# Nanobody mutations against a Methylophilus DUF2796 protein

An isoleucine on a target loop sits at the heart of this site, where all three complementarity-determining regions (CDRs) of the starting nanobody meet it. The target is a DUF2796 domain-containing protein from Methylophilus, possibly a single domain of it.

Target sequence: MRVRFSLFLVLLSVIHPHCHAHESQQALVRLVETDDSLCLAHGGKMVSLQLTEAAMSVDQSPVEVWIDRWFMQVQTADHTRHVLTPEVPETELGCSHSIAGPQHWTLGTIKRLPVAGAPYRKD

Starting nanobody (VHH), 117 residues: EVQLVESGGGLVQPGRSLTLSCAASGSISSYDALGWYRQAPGKQRELVAAILLSITTYADSVKGRFTISRDNAKNSIYLQMNSLRPEDTALYYCMREAIIGGWRYYWGQGTQVTVSS

The two are predicted to dock like this:
Amino acid sequence: MRVRFSLFLVLLSVIHPHCHAHESQQALVRLVETDDSLCLAHGGKMVSLQLTEAAMSVDQSPVEVWIDRWFMQVQTADHTRHVLTPEVPETELGCSHSIAGPQHWTLGTIKRLPVAGAPYRKD
Amino acid sequence: EVQLVESGGGLVQPGRSLTLSCAASGSISSYDALGWYRQAPGKQRELVAAILLSITTYADSVKGRFTISRDNAKNSIYLQMNSLRPEDTALYYCMREAIIGGWRYYWGQGTQVTVSS
Repeated sequence: MRVRFSLFLVLLSVIHPHCHAHESQQALVRLVETDDSLCLAHGGKMVSLQLTEAAMSVDQSPVEVWIDRWFMQVQTADHTRHVLTPEVPETELGCSHSIAGPQHWTLGTIKRLPVAGAPYRKD
Repeated sequence: EVQLVESGGGLVQPGRSLTLSCAASGSISSYDALGWYRQAPGKQRELVAAILLSITTYADSVKGRFTISRDNAKNSIYLQMNSLRPEDTALYYCMREAIIGGWRYYWGQGTQVTVSS
């Protein structure tokens, strides 16, 4: 729900929609859901891993993310590595509902990879 | 690339049974979802049964009559169809929901089941 009159001072606080997240850490990646006709047929949405704009604006080095897939709250053996760059800043993971039931993904390790020859590796 | 080939369709009388098979050309992860869909003339394709790990799902119209099963050693899934009715007449498709190289759906070519007296 949106605040219709943000001019009222109390209103920016009232909608607590924001739990606010401040973007306090400038998370490097996020999981997003979008409509997809095949996913919608099973009551779900497409889930994608995206590099955030903050991650792209500060540093161009690749971001490595490890992802676990869970089916009906049971961890599967799918433990996958994804590398995102400003040139390829998004990858699809799958529908939030498999044809056999609901599923979700959790973020594992997230780190920047060194750029070959980059001086910041000087130690 | 894994290909799916259905077999076992045919013409049967109402009340009889039929087993459909779907063989994959290579190894299928046990964490992929596999399913059977059907499409009758003039109708939309519908999910009949699905399996992932040990969890199975069935369309209401086939519950108690159809059973999906999976044999990982043979890279195959099966649909046992009991107490067949004329309304089960359709082209039956095997489908694999997989994540290798991005989320993808792989379809077989279909096998015809006709239930007629």

All structures here are predicted, and each outcome is computed from the modelled interface rather than measured. Numbering is sequential along each chain, not by an antibody scheme, and mutations are always in the binder.

At the start, binder Ala33, Ala50, Met95 and Glu97 surround that isoleucine, target Ile99. CDR2 also lies against target Phe71, while CDR3 reaches a helix at target Leu38.

## Leu34Phe + Ala50Ser

What follows from an aromatic ring in CDR1 and a hydroxyl in CDR2?

Result: The pair is predicted to be deleterious, and no reliable binding pose emerges. Binder Ala50 had rested against target Ile99 and Ala100, while Leu34 only grazed that isoleucine. Serine may suit this nonpolar patch poorly, or phenylalanine may disturb the nanobody's own packing.

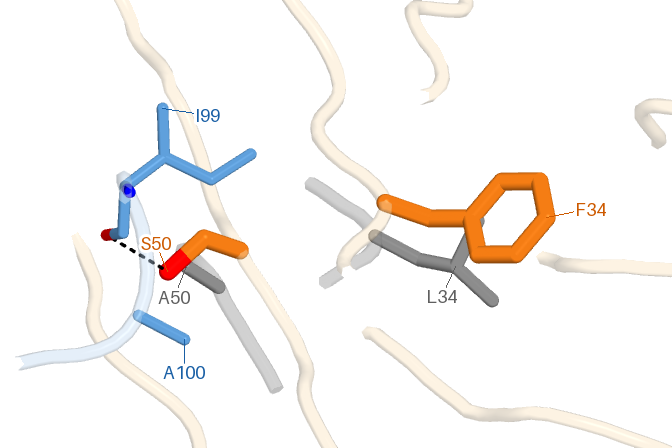
Ala50Ser and Leu34Phe near target Ile99 and Ala100, with old side chains gray, new ones orange and target residues blue. Here and below, any dashes link polar atoms that lie close in one sampled model; some don't hold up in repeat predictions, and the text doesn't count them.

## Ile55Val + Ile100Ser

What happens when isoleucines in CDR2 and CDR3 become smaller residues?

Result: Predicted affinity increases, making this the best design so far. Binder Val55 keeps target Phe71 but gives up Met72, and binder position 100 has no lasting contact before or after.

Elsewhere, binder Thr57, Ile99 and Trp103 gain packing against target Ala100, Arg69 and Leu38, respectively. Binder Glu97 loses its hydrogen bond to target Ser98, and Trp103 leaves target Gln103. The loops may settle better overall, though neither mutation can be credited alone.

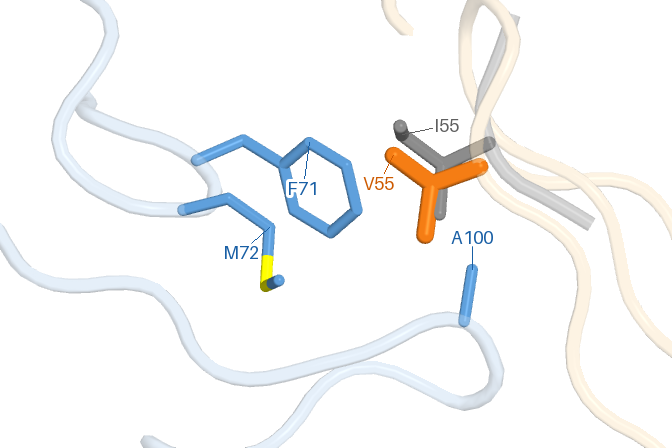
Ile55Val beside target Phe71, Met72 and Ala100.

## Ile51Tyr

How does a tyrosine fare at this CDR2 position?

Result: It is predicted to be neutral and is not kept. Either residue only brushes target Ala100. Binder Leu53 gains contact with target Phe71 as Thr57 loses its packing on target Ala100, changes that may cancel.

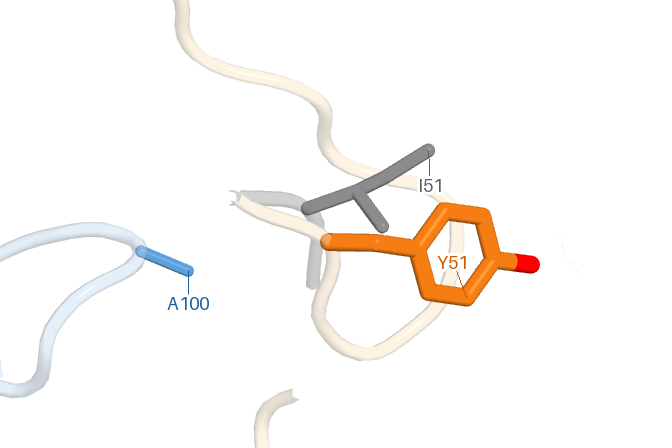
Ile51Tyr near target Ala100.

## Leu52Pro + Val55Ile

What if CDR2 takes a proline and regains its original isoleucine?

Result: The predicted effect is strongly negative. Binder Leu52 and Val55 both lay against target Phe71, but the variant cannot be placed with confidence. Proline, which restricts the backbone, is the likelier cause, since Ile55 was accommodated in the starting design.

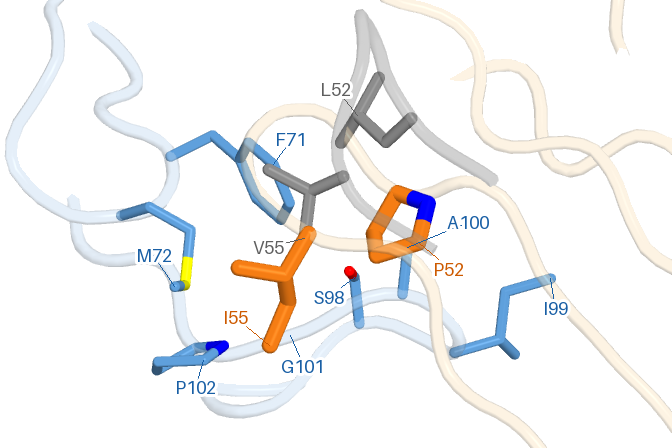
Leu52Pro and Val55Ile overlaid on the earlier pose, near target Phe71, Met72 and Ala100.

## Tyr31Leu + Glu97Leu

How do leucines serve in place of a CDR1 aromatic and a CDR3 acid?

Result: Predicted affinity decreases sharply, with no dependable model of the complex. Binder Tyr31 had touched target Thr76 and Ala77, its backbone hydrogen-bonding to target Arg69. Binder Glu97 had packed against target Ser98 and hydrogen-bonded to the backbone of target Ile99. A leucine side chain cannot make that bond, which may explain part of the loss.

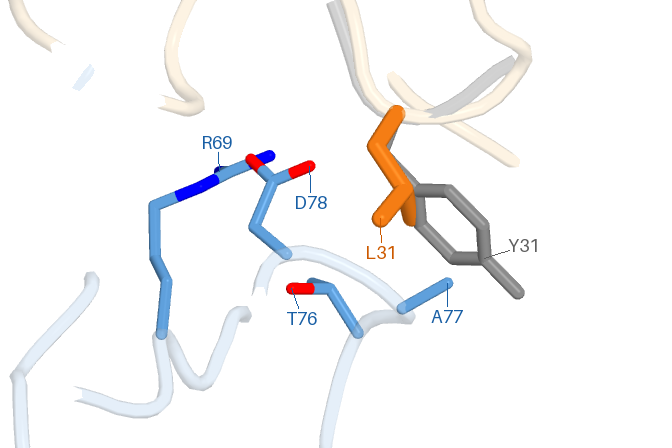
Tyr31Leu overlaid on the earlier pose, with target Arg69, Thr76, Ala77 and Asp78.

## Gly35Pro + Glu97Ser

What comes of a proline in CDR1 and a short polar residue in CDR3?

Result: This variant is predicted to be highly deleterious, and its placement is uncertain. Binder Gly35 had lightly touched target Ile99. Proline could distort the backbone there, while serine is probably too short to reach the target backbone as Glu97 did.

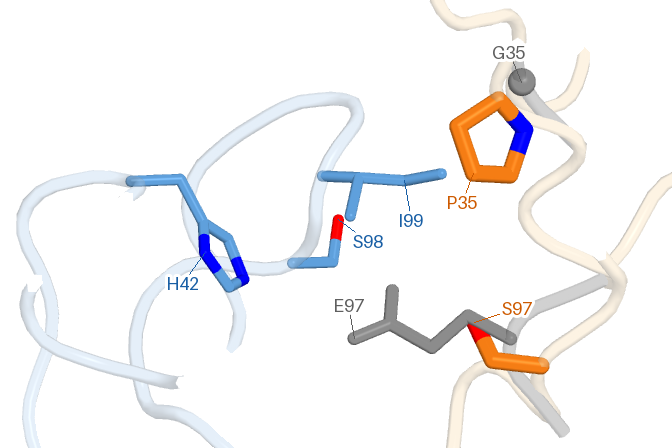
Glu97Ser and Gly35Pro superimposed on the earlier pose, with target His42, Ser98 and Ile99.

## Ala50Phe + Ile51Trp

What do neighboring aromatic residues do in CDR2?

Result: They cause a large decrease in predicted affinity, leaving no convincing pose. Binder Ala50 had fitted against target Ile99 and Ala100, with Ile51 just reaching the latter. There may be too little room for the added rings.

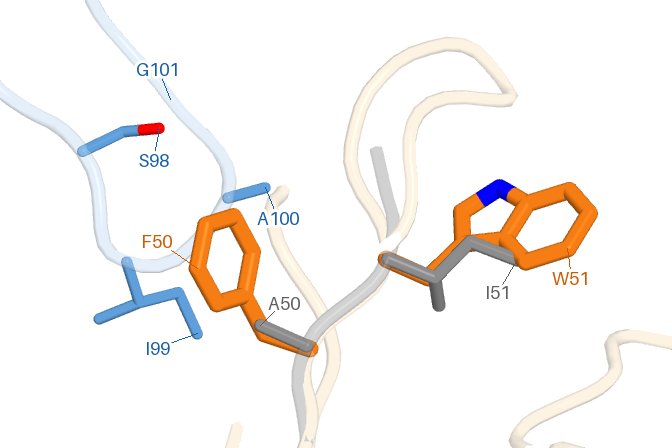
Ala50Phe and Ile51Trp overlaid on the earlier pose, beside target Ser98 through Gly101.

## Leu53Phe + Glu97Gly

How does the design respond to phenylalanine in CDR2 and glycine in CDR3?

Result: The predicted effect is strongly negative, and no trustworthy complex is obtained. Binder Leu53 had no persistent target contact, whereas glycine removes the side chain that met target Ser98 and Ile99. This suggests that losing Glu97 matters, without isolating it.

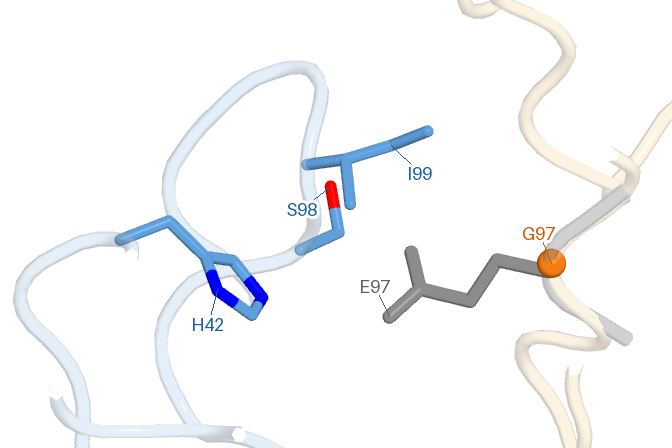
Glu97Gly placed on the earlier pose, with target His42, Ser98 and Ile99.

## Val55Trp + Thr57Trp

What happens when two small, branched CDR2 residues become tryptophans?

Result: Predicted affinity decreases greatly. Binder Val55 had contacted target Phe71, and Thr57 target Ala100, but the new pose is too uncertain to interpret. Tryptophan may crowd the target loop at Ala100, or the two rings may not fit together.

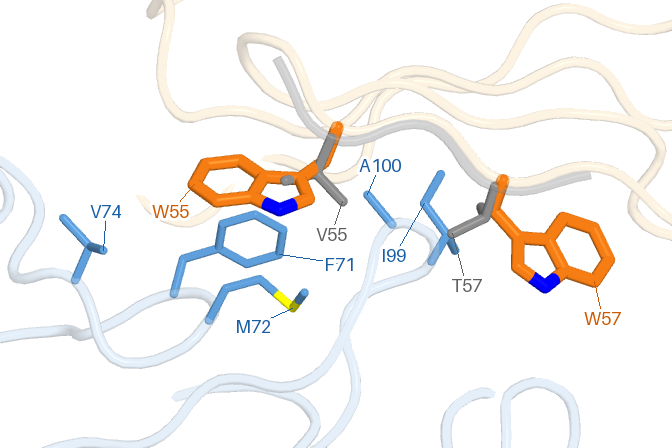
Val55Trp and Thr57Trp with target Phe71, Met72, Val74, Ile99 and Ala100.

## Tyr31Phe + Val55Trp

What if tryptophan at position 55 is paired with removal of a CDR1 hydroxyl?

Result: The combination is predicted to be beneficial and becomes the best design so far. Where valine met only target Phe71, binder Trp55 also covers target Met72 and Val74, a nonpolar patch that plausibly suits a broad ring. Binder Phe31 keeps the backbone bond to target Arg69 and the contact with Ala77, trading target Thr76 for Asp78.

Binder Leu53 now reaches target Thr76, and Glu97 regains its bond to target Ser98. The two mutations' shares are unknown, but Trp55 can evidently fit, which casts suspicion on Thr57Trp in the previous variant.

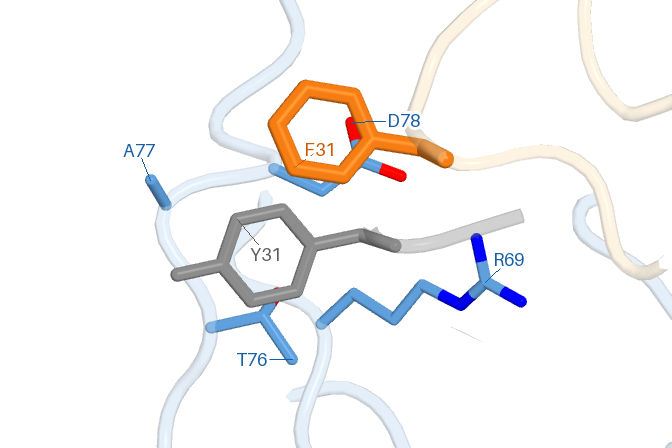
Tyr31Phe beside target Arg69, Thr76, Ala77 and Asp78.

## Gly35Met + Trp55Met

How do methionines fare at these CDR1 and CDR2 positions?

Result: The predicted effect is negative and large, with no reliable pose. Methionine adds bulk where binder Gly35 sat close to target Ile99, and it replaces the ring covering target Phe71, Met72 and Val74. Either change could be responsible.

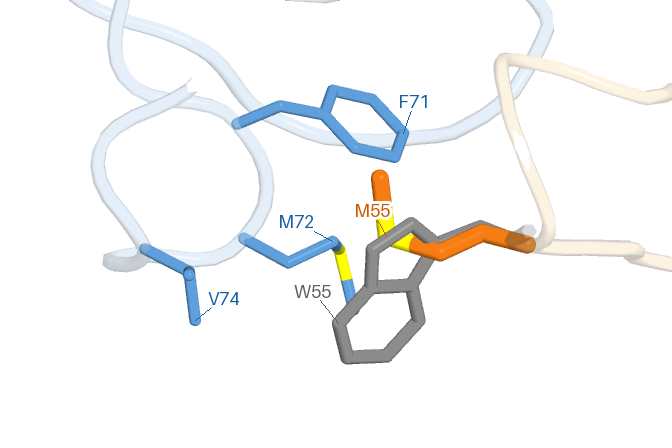
Trp55Met overlaid on the earlier pose, with target Phe71, Met72 and Val74.

## Leu34Tyr

What does a tyrosine do on its own at this CDR1 position?

Result: Predicted affinity decreases. Like leucine, it only grazes target Ile99. Binder Phe31 shifts from target Asp78 to Thr76, which binder Leu53 releases, while Leu52 gains target Ala100 and Trp103 gains target Leu93. These contacts do not explain the decrease, though the earlier variant containing Leu34Phe also suggests that rings fit poorly here.

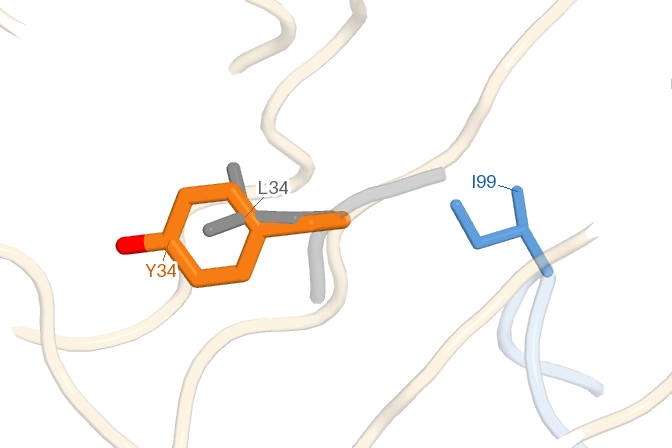
Leu34Tyr near target Ile99.

## Tyr105Asn

What follows when a small amide replaces a ring late in CDR3?

Result: The mutation is predicted to be strongly deleterious. Binder Tyr105 had leaned on Leu38 of the target helix, which asparagine hardly reaches. With no other mutation present, lost nonpolar packing is the likely explanation.

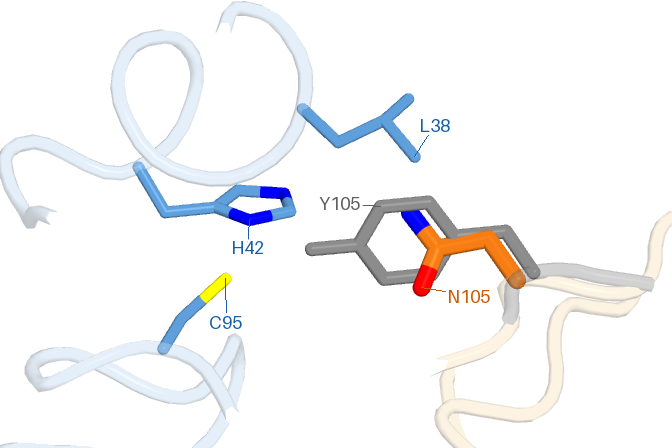
Tyr105Asn with target Leu38, His42 and Cys95.

## Phe31Asn + Tyr105Ile

What about isoleucine at that position, together with asparagine in CDR1?

Result: Predicted affinity decreases steeply. Binder Ile105 still meets target Leu38. Asn31 retains the backbone bond to target Arg69 and contact with Asp78, but loses target Ala77.

Binder Tyr37 and Leu47 gain target Ile99, and Leu52 gains target Ala100. However, binder Leu53 leaves target Thr76, and Glu97 loses both its bond to target Ser98 and its packing on Ile99. Removing the rings may shift the nanobody into a poorer fit.

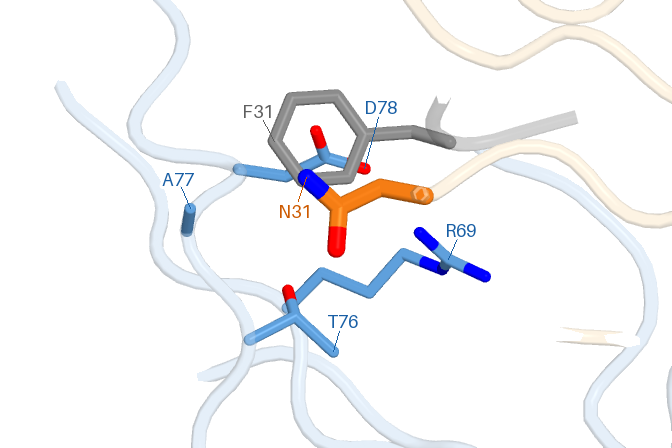
Phe31Asn beside target Arg69, Thr76, Ala77 and Asp78.

## Glu97Trp

What happens when the CDR3 glutamate alone becomes tryptophan?

Result: The predicted effect is strongly negative, and the nanobody has no well-defined placement. Binder Glu97 had packed against target Ser98 and Ile99, hydrogen-bonding to the serine and to the isoleucine's backbone. Tryptophan lacks the carboxylate's acceptor oxygens and is much larger, so lost bonds and crowding may both contribute.

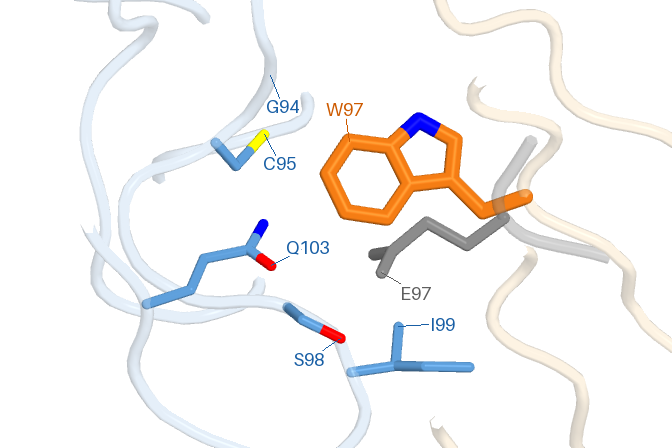
Glu97Trp superimposed on the earlier pose, with target Gly94, Cys95, Ser98, Ile99 and Gln103.

## Phe31Lys + Glu97Trp

How does the same tryptophan fare alongside a CDR1 lysine?

Result: This pair is also predicted to be highly deleterious, again without a credible pose. Lysine removes the ring that met target Ala77 and Asp78 and could be repelled by target Arg69. Its effect cannot be judged, because Glu97Trp alone gives a large loss.

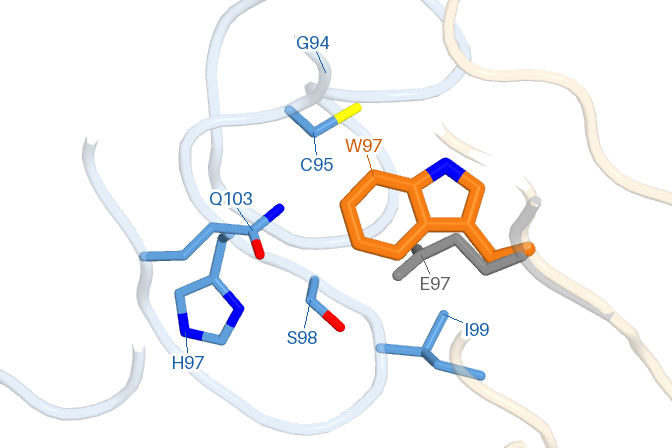
Glu97Trp overlaid on the earlier pose, near target His97, Ser98 and Ile99.

## Leu52Ile

What is the effect of moving a side-chain branch in CDR2?

Result: Predicted affinity decreases, although binder Ile52 keeps target Phe71 and adds target Ala100. The contacts do not account for this. Branching closer to the backbone may strain the loop.

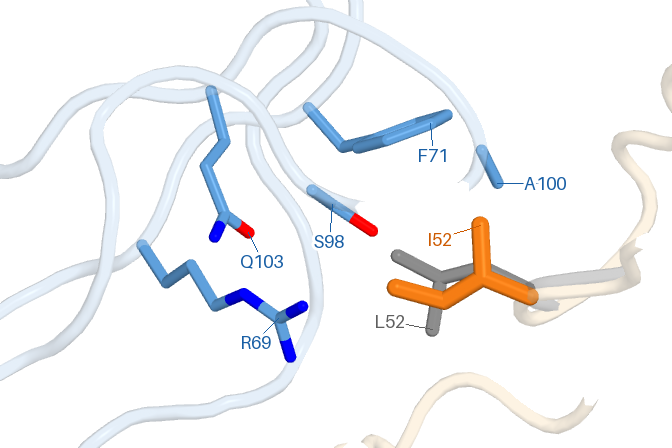
Leu52Ile with target Arg69, Phe71, Ser98, Ala100 and Gln103.

## Ile99Phe

What happens when the binder's own Ile99, in CDR3, becomes aromatic?

Result: The predicted effect is positive, and the mutation is kept. Isoleucine touched only target Arg69, whereas phenylalanine also reaches target Gln103 and Trp105. A flat ring plausibly suits the planar groups of these strand residues.

Binder Trp103 gains target Leu93, and Phe31 moves from target Asp78 to Thr76. The benefit comes despite binder Leu53 leaving target Thr76 and Glu97 losing its bond to target Ser98.

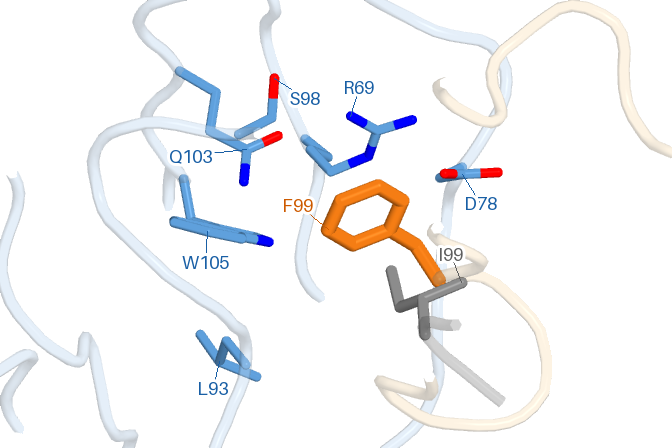
Ile99Phe with target Arg69, Gln103, Trp105 and nearby residues.

## Tyr31Phe + Ile55Trp + Ile99Phe + Ile100Ser

The best design overall carries these four mutations, and its predicted affinity is far higher than that of the start.

Final sequence: EVQLVESGGGLVQPGRSLTLSCAASGSISSFDALGWYRQAPGKQRELVAAILLSWTTYADSVKGRFTISRDNAKNSIYLQMNSLRPEDTALYYCMREAFSGGWRYYWGQGTQVTVSS

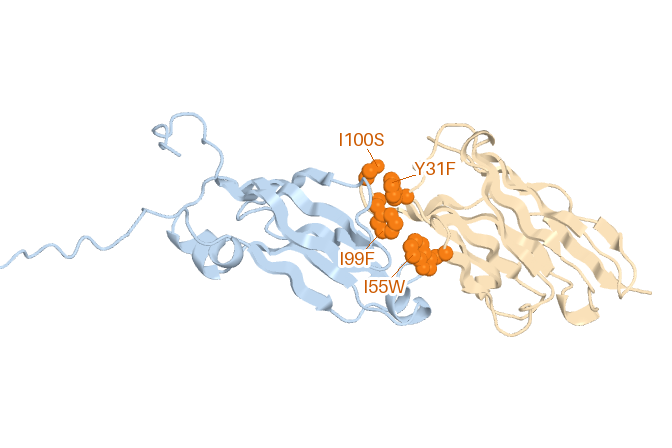
The whole final complex, with the target pale blue, the binder pale orange and side chains that differ from the start as orange spheres.

## What this target wants from a binder

Around target Ser98, Ile99 and Ala100, the predictions favor a close fit from small binder residues, Ala33, Ala50 and Thr57, together with nonpolar Met95. They also favor Glu97, whose hydrogen bond to the target backbone persists through every improvement, while its bond to target Ser98 comes and goes.

Aromatic side chains are favored around this center. Binder Phe31 lies on target Thr76 and Ala77, and Trp55 joins Leu52 at the target Phe71 patch. Binder Phe99 covers target Arg69, Gln103 and Trp105, while Tyr105 rests on target Leu38. Binder Trp103, never varied, spans target Leu38, Cys39, Met46 and Leu93 through Cys95.

In the binder, single mutations argue against tryptophan at 97, a small polar residue at 105, tyrosine at 34 and isoleucine at 52. Paired mutations argue, less firmly, against added bulk at 35, 50 or 57 and proline at 35 or 52. Overall, the predictions favor preserving the compact cradle for target Ile99 and placing larger rings on the surfaces around it.